Interviewer: The starting design is a nanobody against a bacterial polymerase nucleotidyl transferase domain-containing protein.

The target: MTGQIDMTPQERAIVLRILNEIVPDREVRAFGSRVTGKAKPFSDLDLAIMGDAPLSLGTRARLEEAFSESQLPWKVDVIDWLKIDTDFQNIIRKNWIILEL

The nanobody: QVQLVESGGGSVQAGGSLRLSCAASGYTDSLKIMGWFRQAPGKEREGVAALFPGLGDAYYADSVKGRFTVSLDNAKNTVYLQMNSLKPEDTALYYCAAADKYPFSLTAAEEYDYWGQGTQVTVSA

Predicted starting complex, target first:
């Protein structure tokens, strides 16, 4: 159980369903306010998509659309780990949780 | 829509200190990153420092590490840049910037959505 991310079991189920459908072979890590304990009720969920190659534009678009059309009460912001610079990577890795699919 | 208004610029002798403020208004809850850029005459705008409201950590350019500190007052929606041990090379127009999405590069000005009008900092020898 990796239940240290600030979201309900119902919200977690929606997130996992979308991730398993679109990026089943990727490790996903949560970061941001829902991990650091600073979340407000409608704070975004911040996700980093890991892997050996960047996400295709099509896959990224599918993720954004699926989360936007979901019943989640807040937005999900997805970043591609390989596309962000090293300084940003270093900040994110200080406080993240593996989101088990 | 977010509006950013900088203040706190001025003239100071080398070794002195200034504190810049950037008041944000509008839909500020969507902001992912807030930061400071500067532009000296004849030079390109460069990133100075950035703060991530949800992450609790900050980025600093190598030229300002140990001298500048960025902080956020959530109650006032205001980000600060405390500038200590100022050098003539710090003379520039300082801009507050912010974005609704995480940038790929923290120093890439084109990835920031909102900009203030800038506040002048002049450091004399």
């Amino acid at each position: 159980m990796t239940g240290q991310i600030d979201m309900t079991p119902q919200e977690r189920a929606i997130v996992l369903r979308i991730l398993n459908e679109i990026v089943p072979d990727r490790e996903v890590r949560a970061f941001g306010s829902r991990v650091t304990g600073k979340a407000k009720p409608f704070s975004d969920l911040d996700l980093a998509i890991m892997g050996d190659a960047p996400l295709s534009l099509g896959t990224r678009a599918r993720l954004e659309e699926a989360f936007s059309e979901s019943q989640l009460p807040w937005k999900v912001d997805v970043i591609d780990w390989l596309k962000i610079d090293t300084d940003f990577q270093n900040i994110i890795r200080k406080n993240w949780i593996i989101l088990e699919l | 829509q977010v509006q950013l208004v900088e203040s706190g610029g001025g003239s100071v002798q080398a070794g002195g200190s200034l504190r810049l403020s950037c008041a944000a208004s509008g839909y500020t809850d969507s902001l992912k990153i807030m930061g400071w850029f500067r532009q000296a005459p004849g030079k390109e705008r460069e990133g100075v420092a950035a703060l991530f409201p949800g992450l609790g950590d900050a980025y600093y350019a190598d030229s300002v590490k140990g001298r500048f500190t960025v902080s956020l007052d959530n109650a006032k929606n205001t980000v600060y840049l405390q500038m200590n041990s100022l050098k003539p090379e710090d003379t520039a127009l300082y801009y507050c910037a912010a974005a609704d999405k995480y940038p790929f590069s923290l120093t890439a000005a084109e990835e920031y959505d909102y900009w203030g009008q800038g506040t002048q900092v002049t450091v004399s020898a």

How does it sit?

Designer: All structures and binding effects here are computed, not measured. Numbering runs sequentially along each chain, with no antibody scheme. In CDR1, K32 forms salt bridges with the target's acidic cluster of D44, D46 and D77, and D29 pairs with target K40. CDR2 covers a hydrophobic patch that includes target F31, F88 and I91. In CDR3, Y102 spans the cluster and the patch, while residues 104 to 106 hydrogen-bond to target D85.

Interviewer: What does D57→E do?

Designer: By the model, it is about as likely to bind. The longer CDR2 acid keeps the salt bridge to target K94 and reaches target I91, while binder L55 loses that contact. The starting sequence remains the working design.

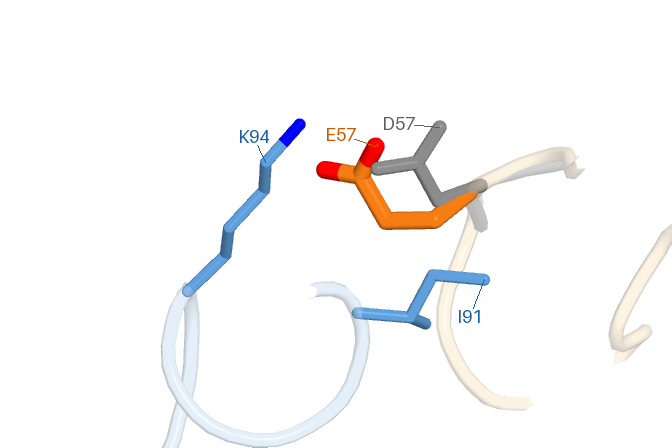
D57→E beside target I91 and K94, with the old side chain gray, the new one orange and target residues blue. Only one of the repeated predictions is pictured each time, with dashes for its possible hydrogen bonds; the discussion ignores those that don't recur across predictions.

Interviewer: And K32→Y + L55→H?

Designer: That variant is far less likely to bind, by the model, which finds no reliable placement for it. It removes the positive charge facing the acidic cluster and puts a polar ring where leucine lies against target F31, G32 and I91. Either could be responsible.

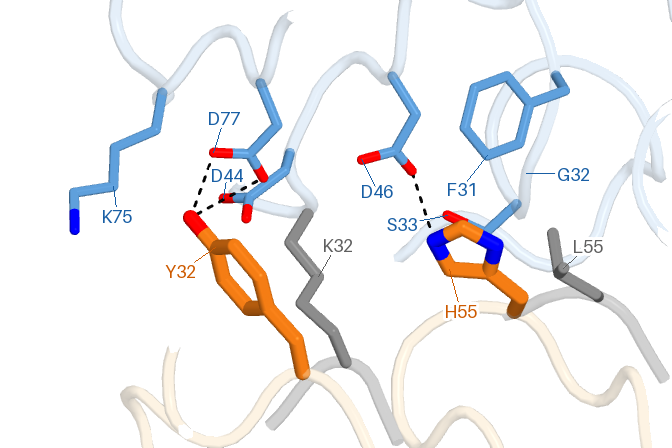
K32→Y + L55→H, with target F31, G32, D44, D46 and D77.

Interviewer: How about D57→W + S105→N?

Designer: The pair is computed to be strongly unfavorable, and the complex is too uncertain to read. Tryptophan cannot replace the salt bridge to target K94, and asparagine may fit poorly where serine hydrogen-bonds to target D85.

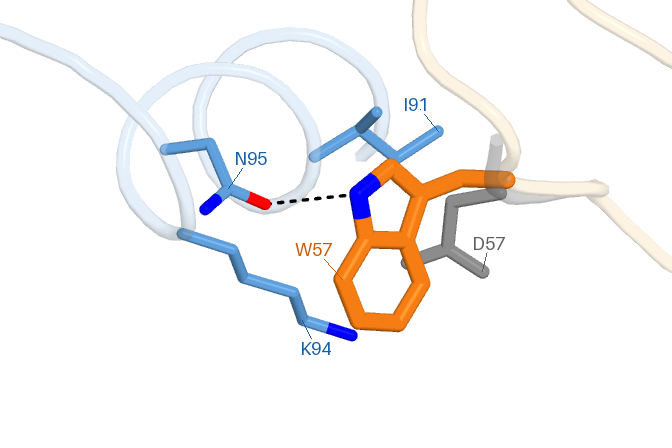
D57→W near target I91, K94 and N95.

Interviewer: What happens with D29→W + K32→A?

Designer: The model makes it less likely to bind. W29 rests on target F42 but gives up the salt bridge to target K40. Alanine is too short to reach the acids, and binder Y102 slips off target D77 and I79. The new aromatic contact apparently cannot cover those losses.

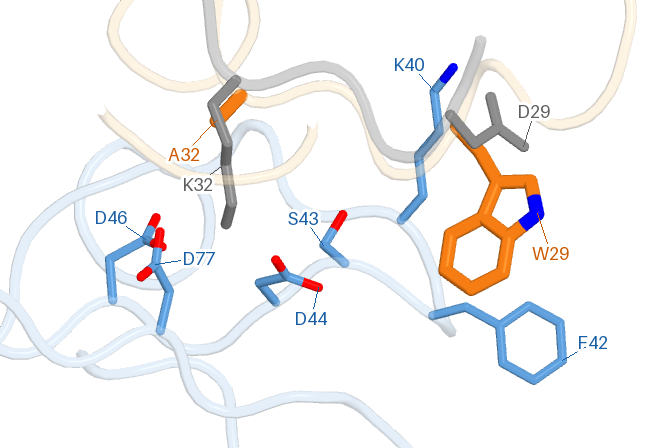
D29→W + K32→A, with target K40, F42, D44, D46 and D77.

Interviewer: And F52→Y + Y59→V, both in CDR2?

Designer: They are computed to be very unfavorable together. Y52 still lies against target F88 and I91, but V59 loses tyrosine's contact with target D87 and only grazes I91. Binder K32 and Y102 also pack less against target D77. A hydroxyl beside the hydrophobic patch and a gap at 59 are both plausible costs.

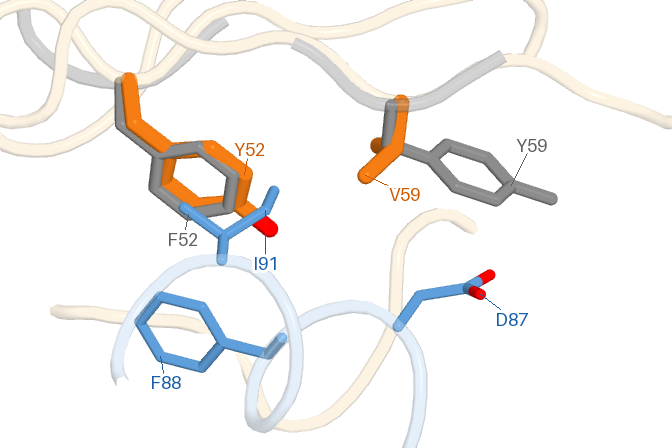
F52→Y + Y59→V beside target D87, F88 and I91.

Interviewer: What about D29→S?

Designer: It is computed to be roughly neutral. Serine drops the salt bridge to target K40 and makes no lasting contact, which suggests that this charge pair contributes little. The working design keeps D29.

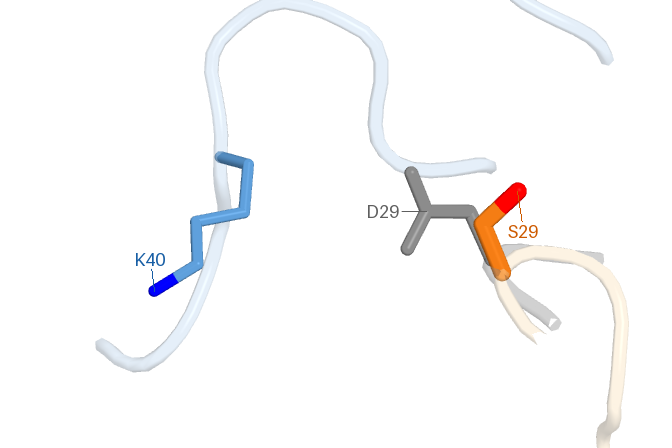
D29→S near target K40.

Interviewer: How does K32→I + Y102→M fare?

Designer: It is much less likely to bind, by the model. Isoleucine only brushes target D44 and D77 and offers them no charge. Methionine keeps much of tyrosine's packing, including target F31 and F88, but loses the hydrogen bond to target D46. The acids thus lose polar partners from both loops.

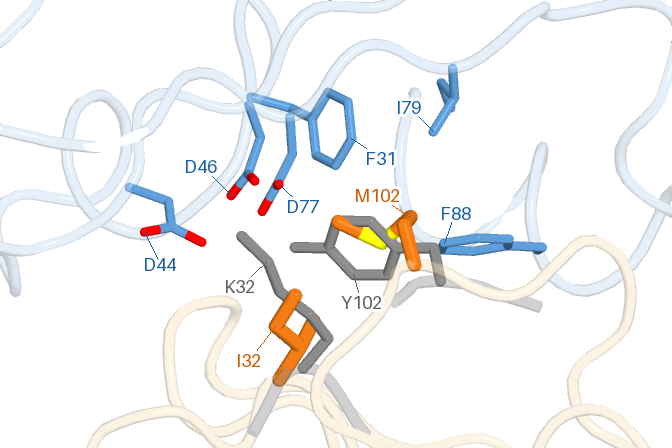
K32→I + Y102→M, with target F31, D44, D46, D77 and F88.

Interviewer: And G54→S + Y102→K?

Designer: This is computed to be unfavorable. K102 forms salt bridges with target D46 and D77, but binder K32 loses its own to the same acids, so the lysines seem to compete. In CDR2, S54 keeps glycine's backbone hydrogen bond to target S33 but loses the one to T36, another possible cost.

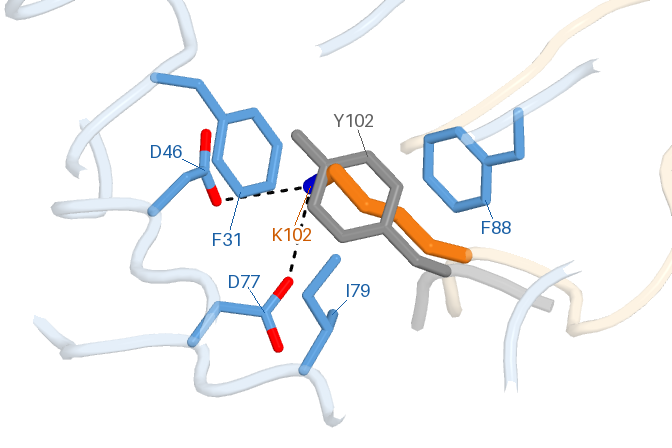
Y102→K among target F31, D46, D77, I79 and F88.

Interviewer: What comes of L55→P + F104→I?

Designer: Binding becomes far less likely, by the model, with no dependable arrangement of the complex. Proline could distort CDR2 where leucine covers the patch. Isoleucine branches close to the backbone, which might disturb the backbone hydrogen bond from 104 to target D85. Both explanations are conjecture.

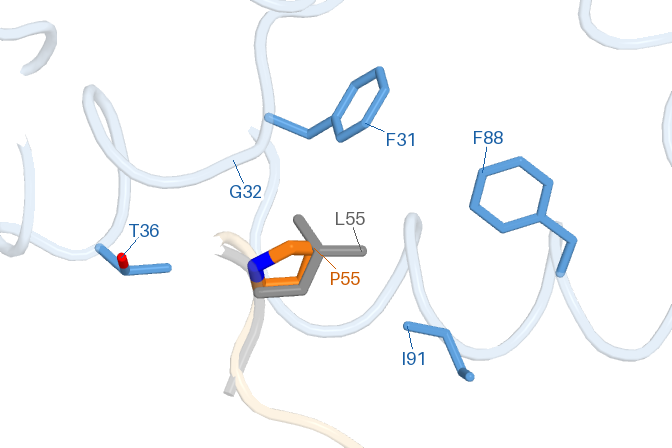
L55→P near target F31, G32, T36, F88 and I91.

Interviewer: And K32→E + A58→G?

Designer: The computed effect is strongly unfavorable. E32 sets a negative charge beside target D44, D46 and D77, where lysine forms salt bridges. Position 58 in CDR2 only skims target I91 either way, so repulsion is the likelier cause, though glycine could also loosen the loop.

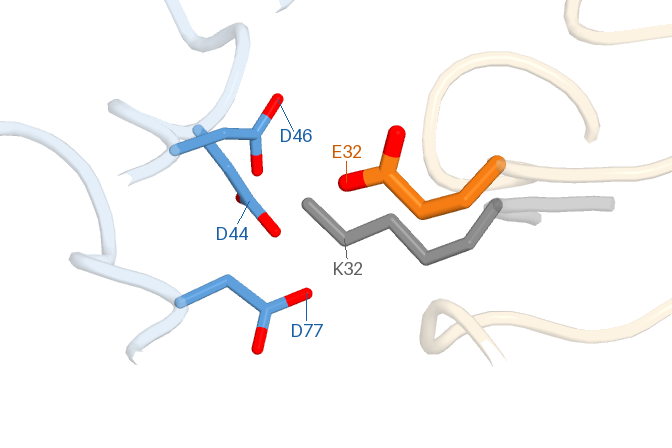
K32→E facing target D44, D46 and D77.

Interviewer: What does K32→N do alone?

Designer: It leaves the nanobody less likely to bind, by the model. Asparagine is polar but short and neutral, and it hardly reaches the target's three acids. This isolates position 32 and suggests that it needs lysine's charge and length.

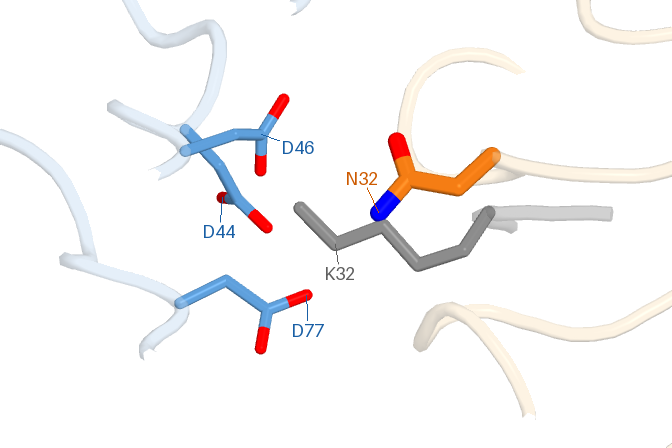
K32→N facing target D44, D46 and D77.

Interviewer: How about D57→E + K101→P?

Designer: That is computed to be favorable, and it becomes the working design. E57 again keeps the salt bridge to target K94 and touches I91, and binder S105 now packs against target D85. Since D57→E alone is neutral, the gain points to K101→P or the combination. Neither residue at 101 holds a target contact, so the contacts don't explain it. Proline may stiffen CDR3 in a useful shape.

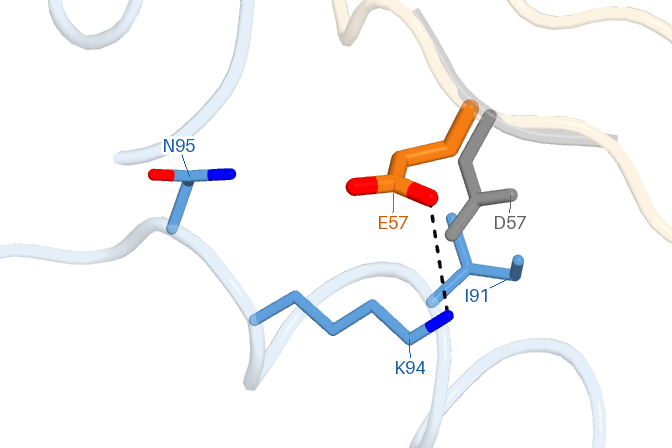
D57→E beside target I91, K94 and N95.

Interviewer: From there, what does F52→L do?

Designer: The variant is more likely to bind, by the model, and is carried forward. Leucine stays on target F88 but releases I91, while binder L55 gains contacts with target I91 and I92. Binder G54 makes its backbone hydrogen bond with target S33, although Y102 loses its bond to target D46. The smaller side chain may let CDR2 settle more closely.

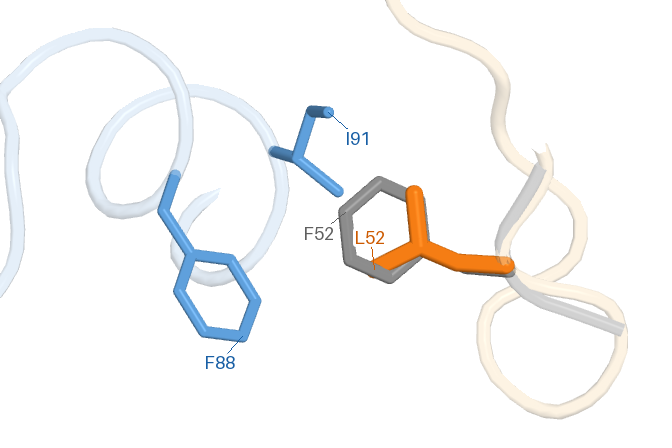
F52→L beside target F88 and I91.

Interviewer: And Y102→K by itself on this background?

Designer: It is computed to be strongly unfavorable. Lysine still touches target F31 and F88, but again takes target D46 and D77 from binder K32, and G54 loses its bond to target S33. The salt bridges are merely reassigned, while an aromatic ring that probably suits the patch better is lost.

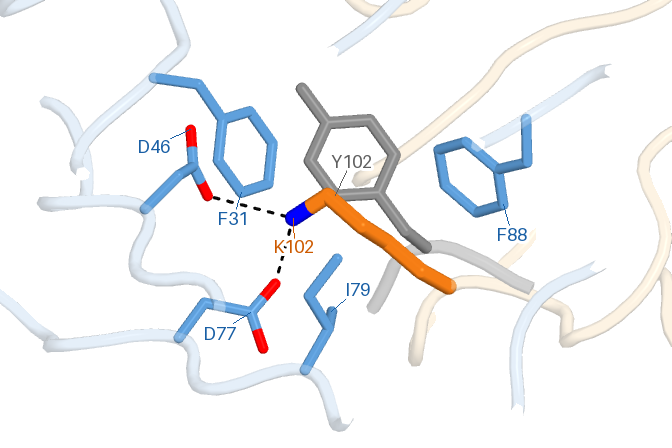
Y102→K among target F31, D46, D77, I79 and F88.

Interviewer: What about M34→V + F104→N?

Designer: The model makes it more likely to bind, and both changes join the working design. N104 keeps phenylalanine's contacts with target K83 and I84 and its backbone hydrogen bond to D85, so the ring seems dispensable. Position 34 in CDR1 has no steady target contact before or after. Binder Y102 gains packing on target D46 and a backbone hydrogen bond with D77, perhaps through a small loop shift that either change could cause.

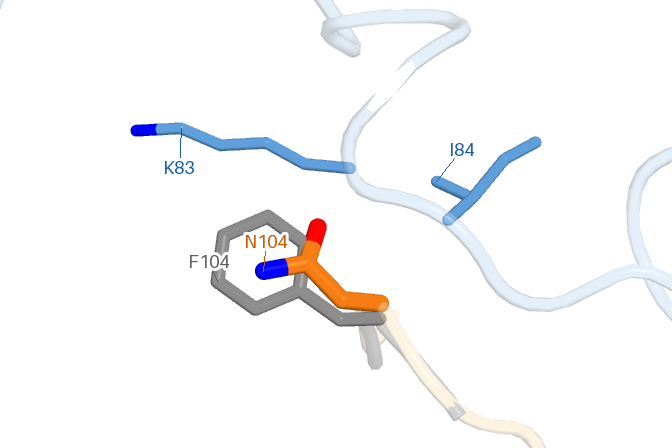
F104→N beside target K83 and I84.

Interviewer: And S30→G + L106→R?

Designer: They are computed to be unfavorable. G30 loses the hydrogen bond that serine makes to target K40 in the working design. R106 still touches target F88 but loses leucine's packing on D87 and backbone hydrogen bond to D85, with no salt bridge in return. Binder L55 and Y59 shed contacts too, suggesting a wider disturbance.

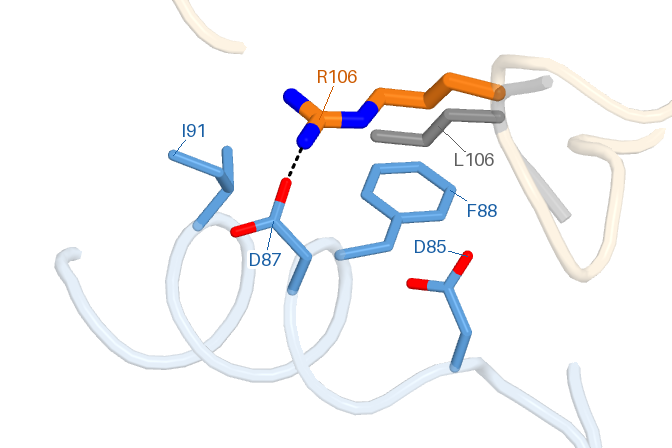
L106→R near target D85, D87, F88 and I91.

Interviewer: Which design comes out best overall?

Designer: The one carrying M34→V + F52→L + D57→E + K101→P + F104→N. By the model, it is far more likely to bind than the start, and its interface is confidently predicted.

Its sequence: QVQLVESGGGSVQAGGSLRLSCAASGYTDSLKIVGWFRQAPGKEREGVAALLPGLGEAYYADSVKGRFTVSLDNAKNTVYLQMNSLKPEDTALYYCAAADPYPNSLTAAEEYDYWGQGTQVTVSA

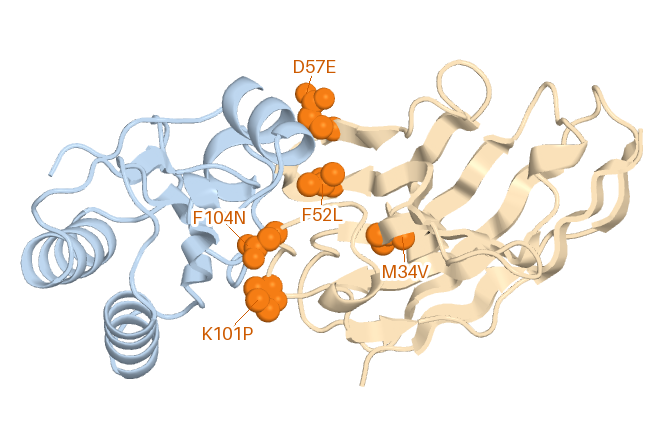
The final complex, with the target pale blue, the binder pale orange and side chains that differ from the start as orange spheres.

Interviewer: So what does this target want from a binder?

Designer: The predictions favor a single lysine, at binder position 32, facing target D44, D46 and D77, with tyrosine at 102 linking that cluster to target F31 and F88. They favor leucines at 52, 55 and 106 on the hydrophobic patch, an acid at 57 for target K94, and hydrogen bonds from 104 to 106 to target D85. G54 and Y59 are worth keeping, though neither is changed alone. Proline at 101, valine at 34 and asparagine at 104 are favored within their combinations, while 29 tolerates losing its charge. The predictions argue against a neutral or acidic residue at 32, a competing lysine at 102, and combinations that put histidine, proline or arginine in place of the leucines at 55 and 106.